# Minibinder variants against a DUF503 domain-containing protein

The binder covered a face of the target built mostly from beta strands, with a hydrophobic centre, acidic side chains along one edge and a helix bearing basic ones along the other. The target was a DUF503 domain-containing protein from unclassified Acidobacteriota, and the binder was a helical minibinder of 90 residues. All structures and outcomes described here were predicted, and none was measured.

Target sequence: MNVALCVIEIHLPGVASLKEKRQVLRSLKDGLRDHYNVSVAEIDHQDLWQRATLGIVGIASARVPLEQTFSSIQNEVERRVPGEVLSSEVEFLT

Starting binder sequence: SIKKLIKLLVKIALIAYKEIYDKGNSDSEEGKQEFVEKALKMFLGAPEVKKEMSEEEREAITDIIKEFLLDLVKGPGFEEAAIESVEKNQ

The two are predicted to dock like this:
């Protein structure tokens, strides 16, 4: 099995509350879980509503399908986020 | 540095899960909770985590880490990855 980690840093300049941030990120996380075979968690620094860090873990029996999955995820996040992606990095752990 | 800590968390989760799997309890809700508690304790107690995070910071992320571990253990392929990862390192 191949295990890979994707860490995505997001800037949300139009978000005006923690409630709004949670709604945006919940929608994004649910969409990623529904469309891809991945585990997603928000890892951010406390109560910053205009910043978010997503940790995404994917597991597959082959490396190329997993690479394709993360490429698709990165593009989807860029399309859906109401702001911008500051960084996006993928690393294979196994 | 957050990337390094997440990598450590995933590796610890694989080890902790394999230990619960070896007891034959990995399929139960009790086993999943034991996995979460074990992985959390190993992660927060790790020298790398204590070096980079204060006690207050570690307390603040506890619920986030628990939720992530529960999501991870429910994912398809995690059990097989845990078995393979630990056995390859032996």
């Amino acid at each position: 099995m191949n295990v890979a980690l994707c860490v995505i840093e997001i800037h949300l300049p139009g978000v005006a509350s923690l409630k709004e941030k949670r709604q945006v990120l919940r929608s994004l996380k649910d969409g990623l879980r529904d469309h891809y075979n991945v585990s997603v968690a928000e890892i951010d620094h406390q109560d910053l509503w205009q910043r978010a860090t997503l940790g995404i873990v994917g597991i597959a029996s082959a490396r190329v399908p997993l690479e394709q999955t993360f490429s698709s995820i990165q593009n989807e996040v860029e399309r859906r986020v109401p702001g911008e992606v500051l960084s996006s990095e993928v690393e294979f752990l196994t | 540095s957050i990337k390094k800590l997440i990598k450590l968390l995933v590796k610890i989760a694989l080890i902790a899960y394999k230990e619960i799997y070896d007891k034959g309890n990995s399929d139960s809700e009790e086993g999943k909770q034991e996995f979460v508690e074990k992985a959390l304790k190993m992660f927060l107690g790790a020298p790398e985590v204590k070096k980079e995070m204060s006690e207050e910071e570690r307390e603040a992320i506890t619920d986030i880490i628990k939720e992530f571990l529960l999501d991870l253990v429910k994912g398809p392929g995690f059990e097989e990855a845990a078995i393979e990862s630990v056995e390859k390192n032996q």

Each round mutated the best design so far and was judged against it. Mutations were carried forward only where stated.

## Val10 to Ala, Gly45 to Thr

Alanine in place of Val10, with threonine in place of Gly45, was expected to hurt greatly. Val10, in the binder's first helix, had rested against target Leu93, while Gly45 had no steady contact. The variant could not be placed reliably, and neither mutation could be blamed separately.

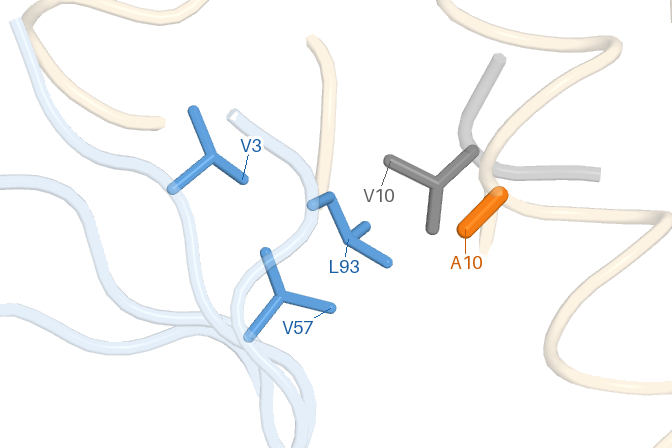
Alanine (orange) in place of Val10 (gray), with target Val3, Val57 and Leu93 (blue). These views use one predicted model apiece and draw its polar contacts as dashes; the text counts only contacts that most of the models share.

## Lys3 to Glu

Glutamate in place of Lys3 was expected to hurt. The lysine had formed salt bridges with target Glu89 and Glu91. No dependable complex emerged, but reversing the charge probably turned attraction into repulsion.

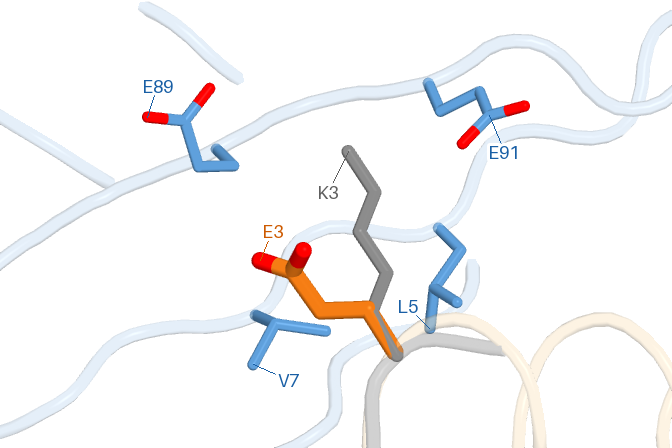
Glutamate in place of Lys3, near target Glu89 and Glu91.

## Lys7 to Arg, Phe68 to Lys

Together, arginine in place of Lys7 and lysine in place of Phe68 were expected to hurt severely. Lys7 had paired with target Glu91, and Phe68, in the fourth helix, had covered target Ala41 and Val57. The new arrangement was uncertain, though a charge on that nonpolar patch seemed the likelier problem.

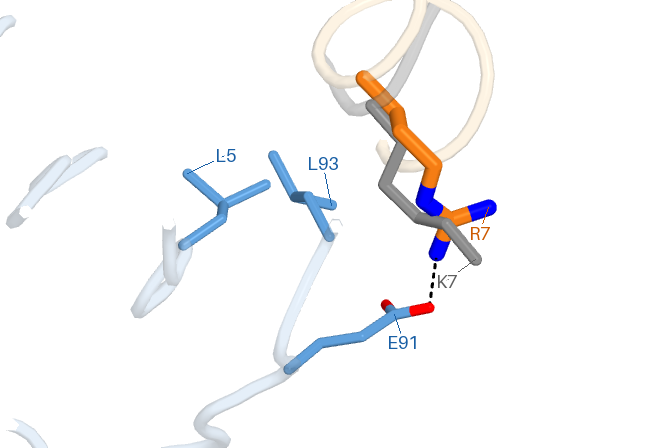
Arginine in place of Lys7, with target Leu5, Glu91 and Leu93.

## Val10 to Arg

On its own, arginine in place of Val10 was expected to hurt greatly. Its contacts could not be assigned, but a long, charged side chain presumably fitted poorly where valine had met target Leu93.

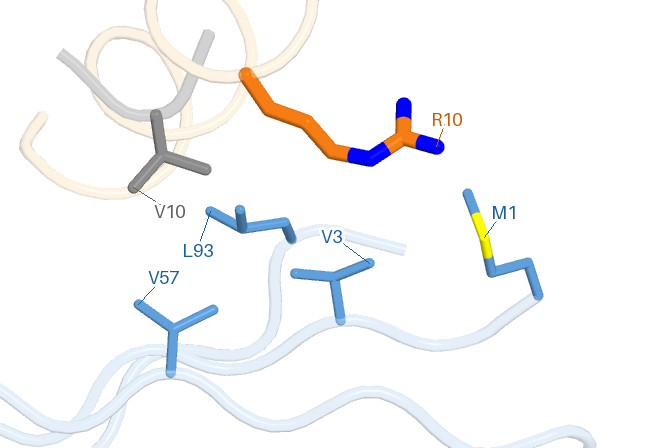
Arginine in place of Val10, near target Val3, Val57 and Leu93.

## Lys3 to Asp, Phe78 to Val

This round combined aspartate in place of Lys3 with valine in place of Phe78 and was expected to hurt badly. The binder's position was unresolved. Aspartate may have repelled target Glu89 and Glu91, while valine may have fallen short of target Ile59, which the ring had touched.

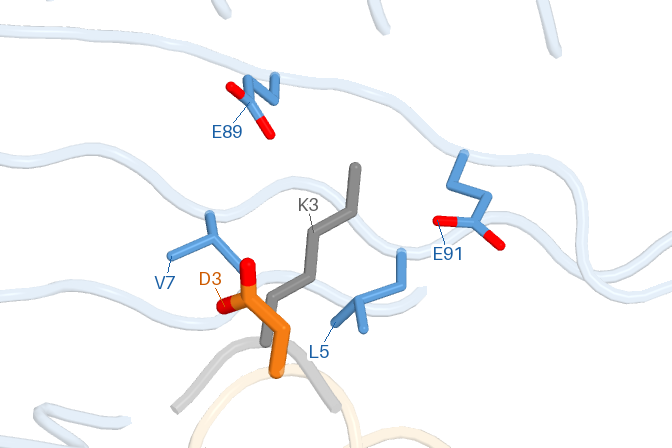
Aspartate in place of Lys3, with target Glu89 and Glu91.

## Pro76 to Leu

Leucine in place of Pro76 was expected to hurt. The proline had lain against target Asn37 from the loop before the binder's fifth helix. Its rigidity may have mattered, although no trustworthy complex was available to show this.

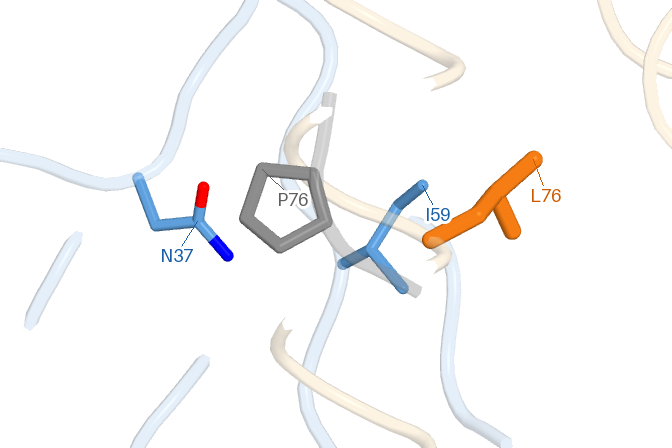
Leucine in place of Pro76, near target Asn37 and Ile59.

## Phe68 to Leu, Leu72 to Phe

Leucine in place of Phe68 and phenylalanine in place of Leu72 were expected to hurt greatly. Both original residues had contacted target Val57, and the variant had no reliable placement. Because the swap preserved composition, the location of the bulk apparently mattered.

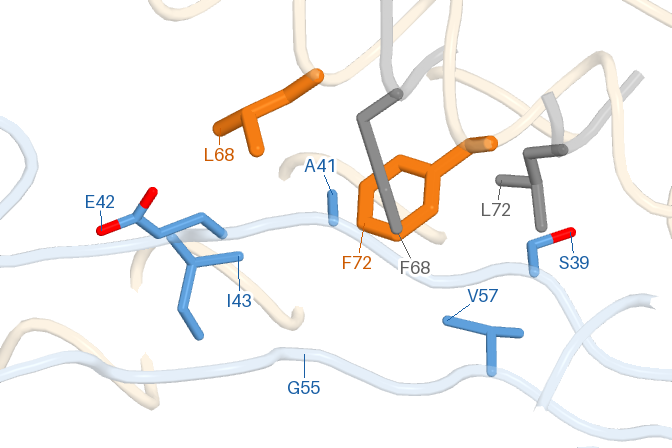
Leucine in place of Phe68 and phenylalanine in place of Leu72, with target Ala41 and Val57.

## Val10 to Phe, Gly77 to Leu

Pairing phenylalanine in place of Val10 with leucine in place of Gly77 was expected to hurt severely. Val10 had met target Leu93, and Gly77 had grazed target Met1 and Ile59. Either larger residue could have caused crowding, but the model was too uncertain to tell.

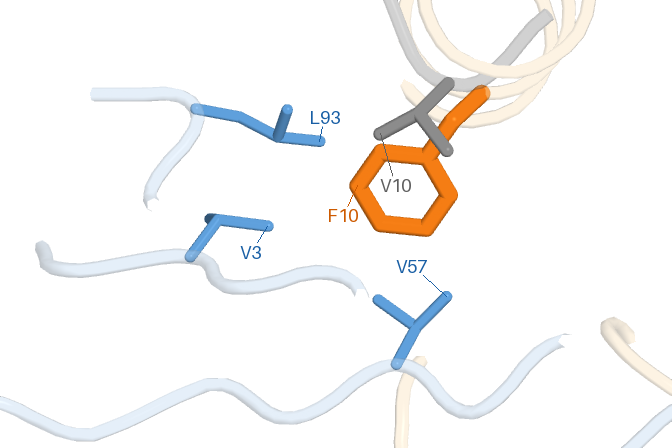
Phenylalanine in place of Val10, near target Val3, Val57 and Leu93.

## Ile64 to Arg, Phe78 to Ile

Arginine in place of Ile64, alongside isoleucine in place of Phe78, was expected to hurt. Ile64 had only brushed target Glu42, whereas Phe78 had leaned on target Ile59. Without credible new contacts, the cause remained open.

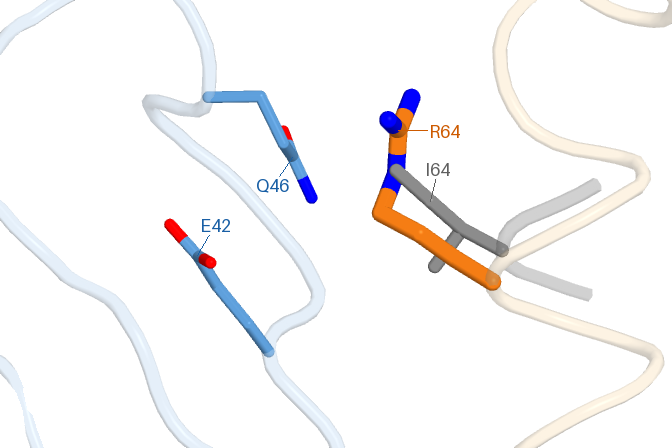
Arginine in place of Ile64, with target Glu42 and Gln46.

## Ile6 to Phe

Phenylalanine in place of Ile6 was expected to help greatly. From the first helix, isoleucine had reached target Leu5 and Ile43. The ring kept both and extended to target Gly55, Ile56 and Val57, probably filling the space left by glycine's lack of a side chain. Binder Val10 also gained contact with target Leu5, and binder Asp71 formed a hydrogen bond to target Ser39. The mutation was carried forward.

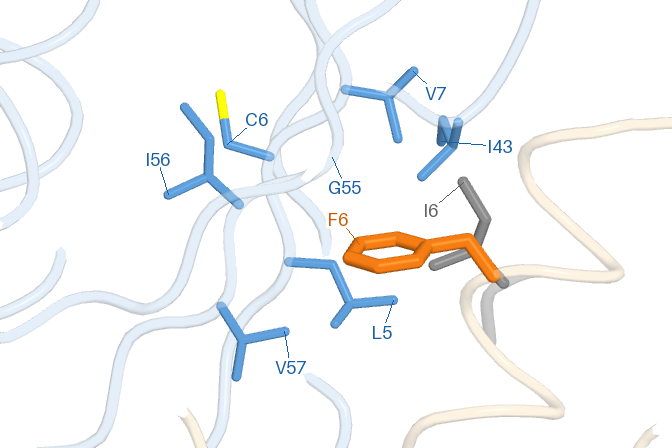
Phenylalanine in place of Ile6, with target Leu5, Ile43, Gly55, Ile56 and Val57.

## Val10 to Gln, Glu84 to Tyr

Glutamine in place of Val10 and tyrosine in place of Glu84 were expected to hurt badly. Val10 had sat against target Leu5 and Leu93, and Glu84 had hydrogen-bonded to the backbone of target Met1. The complex was unresolved, but a polar amide between leucines was one plausible cost.

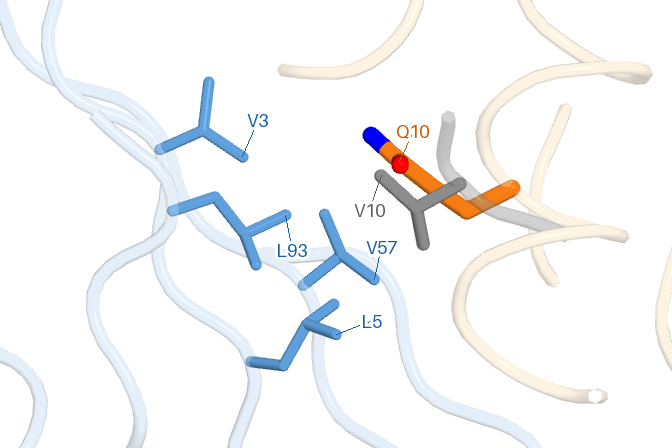
Glutamine in place of Val10, near target Leu5 and Leu93.

## Phe6 to Ile, Phe68 to Tyr

Restoring isoleucine in place of Phe6, with tyrosine in place of Phe68, was expected to hurt greatly. Both rings had covered the target's central strands, and the variant could not be positioned confidently. Undoing the earlier gain could have sufficed, so the effect of tyrosine's hydroxyl stayed unknown.

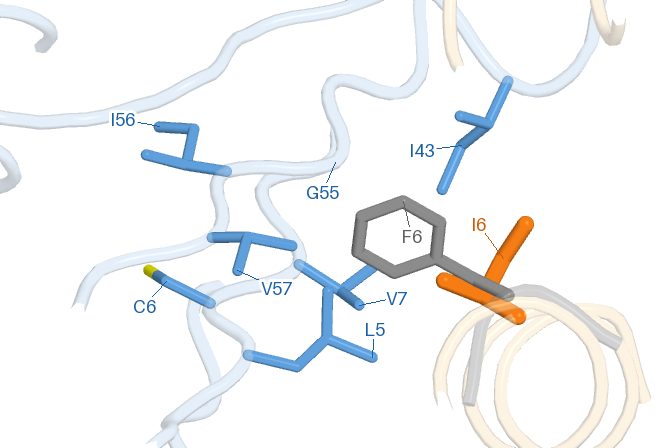
Isoleucine in place of Phe6, with target Leu5, Ile43 and Gly55.

## Lys3 to Leu

Leucine in place of Lys3 was expected to hurt. It kept contact with target Val7 and touched target Glu89, but the salt bridges to Glu89 and Glu91 disappeared. Nonpolar packing apparently could not replace the positive charge.

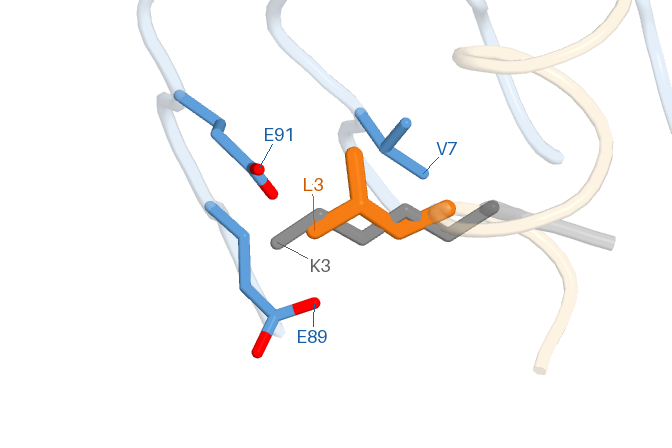
Leucine in place of Lys3, near target Val7, Glu89 and Glu91.

## Ile64 to Tyr, Asp71 to Val

In combination, tyrosine in place of Ile64 and valine in place of Asp71 were expected to hurt. Tyrosine met target Gln46, as isoleucine had. Valine still touched target Ser39 but lost aspartate's hydrogen bond to it and the salt bridge to target Arg33, which may explain the decline.

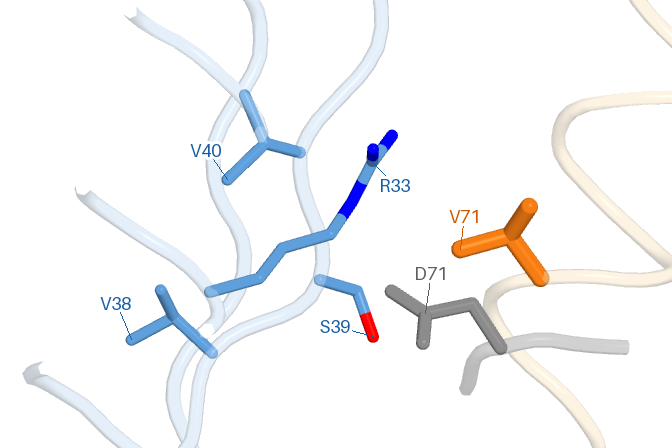
Valine in place of Asp71, with target Arg33 and Ser39.

## Asp71 to Gln, Gly75 to Met

Glutamine in place of Asp71, with methionine in place of Gly75, was expected to help. Glutamine gave up the salt bridge to target Arg33 but stayed against it and hydrogen-bonded to the backbone of target Val40. Where the loop glycine had made no lasting contact, methionine spread across target Asn37, Val38, Ser39, Gly58 and Ile59. That added packing plausibly contributed, although neither mutation was tested alone. Both were kept.

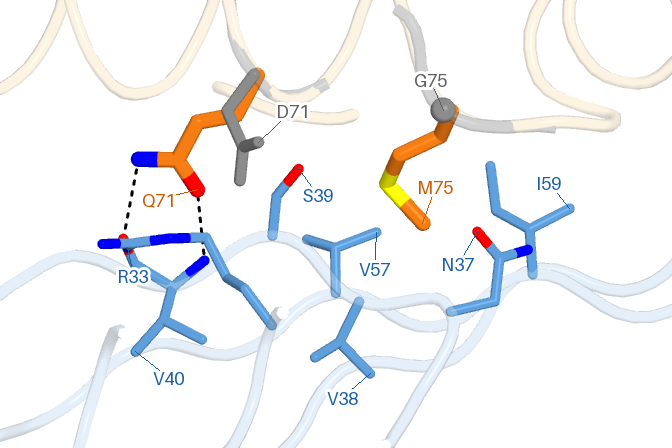
Glutamine in place of Asp71 and methionine in place of Gly75, with target Arg33, Ser39 and Ile59.

## Ile64 to Glu, Ser85 to Tyr

Introducing glutamate in place of Ile64 and tyrosine in place of Ser85 was expected to help. Isoleucine had touched target Gln46; glutamate instead formed a salt bridge with target Lys29, met target Ala41 and Glu42, and hydrogen-bonded to the latter's backbone. Tyrosine only skimmed target Leu93 and Thr94, where serine had made no steady contact. Binder Glu67 also paired with target Arg33, while some packing elsewhere was lost. The contacts suggested a gain from charge pairing without isolating it, and both mutations were carried forward.

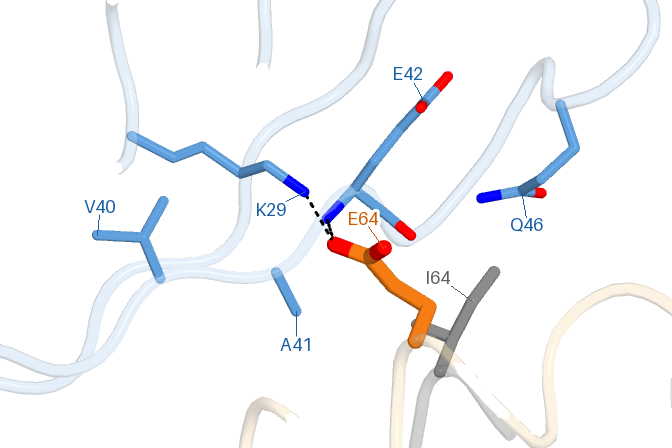
Glutamate in place of Ile64, near target Lys29, Ala41 and Glu42.

## Met75 to Lys, Phe78 to Trp

Lysine in place of Met75 and tryptophan in place of Phe78 were expected to make little difference. Lysine covered less of the strands but hydrogen-bonded to the backbones of target Arg33 and Val38, perhaps an even trade. Tryptophan retained the contact with target Ile59.

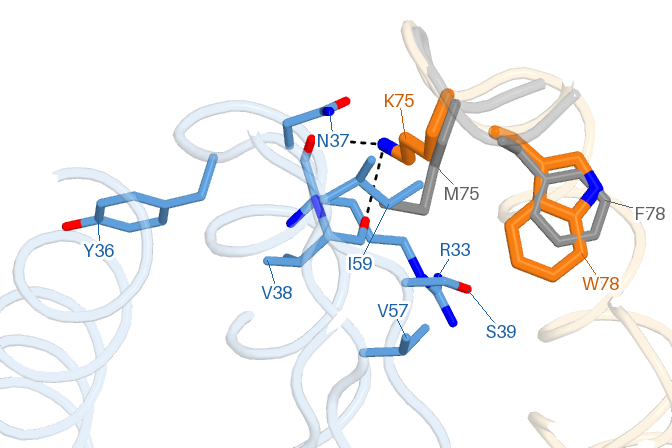
Lysine in place of Met75 and tryptophan in place of Phe78, with target Arg33, Val38 and Ile59.

## Pro76 to Ala, Glu80 to Asp

Alanine in place of Pro76, with aspartate in place of Glu80, was expected neither to help nor to hurt. Alanine preserved the backbone hydrogen bond to target Asn37, suggesting that proline was dispensable in this design. The shorter aspartate scarcely reached target Met1, on which glutamate had rested.

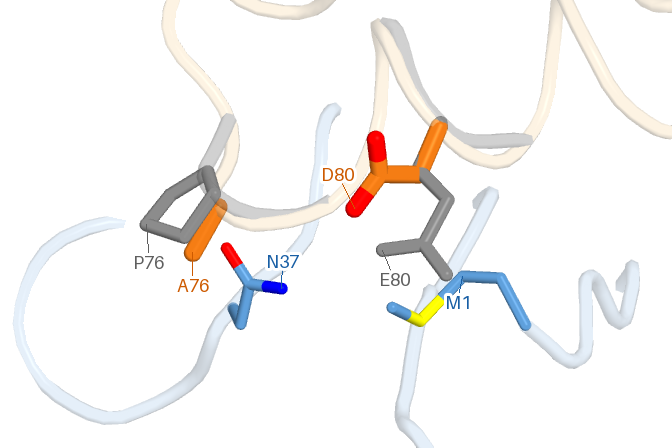
Alanine in place of Pro76 and aspartate in place of Glu80, near target Met1 and Asn37.

## Glu34 to Ala

Alanine in place of Glu34 was expected to leave binding much the same. Neither side chain engaged the target steadily from this position in the second helix.

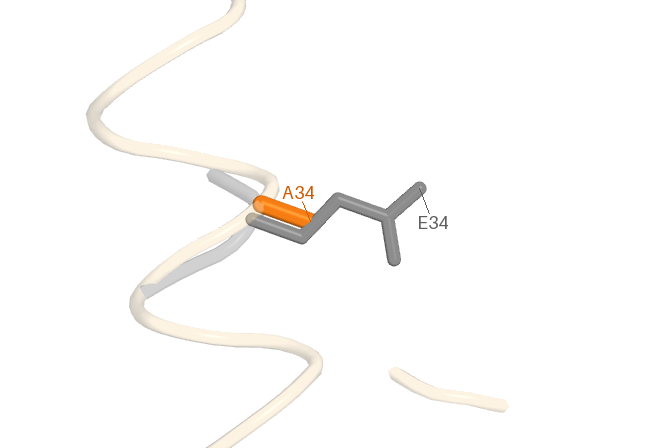
Alanine in place of Glu34, with no target residue close enough to draw.

## What the target wanted from a binder

The best design overall carried Phe6, Glu64, Gln71, Met75 and Tyr85. Its interface was modelled confidently, and it was predicted to bind far better than the start.

Final binder sequence: SIKKLFKLLVKIALIAYKEIYDKGNSDSEEGKQEFVEKALKMFLGAPEVKKEMSEEEREAITDEIKEFLLQLVKMPGFEEAAIEYVEKNQ

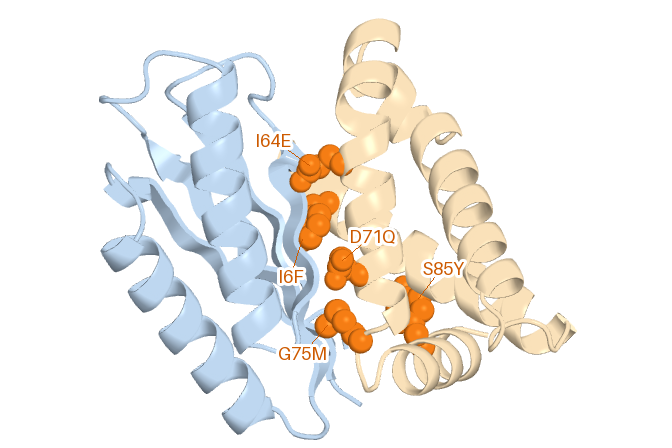
The final complex, with the target pale blue, the binder pale orange and side chains differing from the start as orange spheres.

The predictions favored phenylalanines at binder positions 6 and 68 over the target's hydrophobic strands, with a compact valine at 10. Around this centre they favored complementary charges: lysine at 3 facing target Glu89 and, on less direct evidence, lysine at 7 and glutamates at 64 and 67. A hydrogen-bonding side chain at 71 together with a long one at 75 suited the surface around target Ser39, and either aromatic residue tried at 78 served against target Ile59.

The predictions disfavored removing the positive charge at 3, arginine at 10 and leucine at 76. Other replacements at 10, changes at 68 and smaller side chains at 78 also fared poorly, although only ever alongside a second mutation.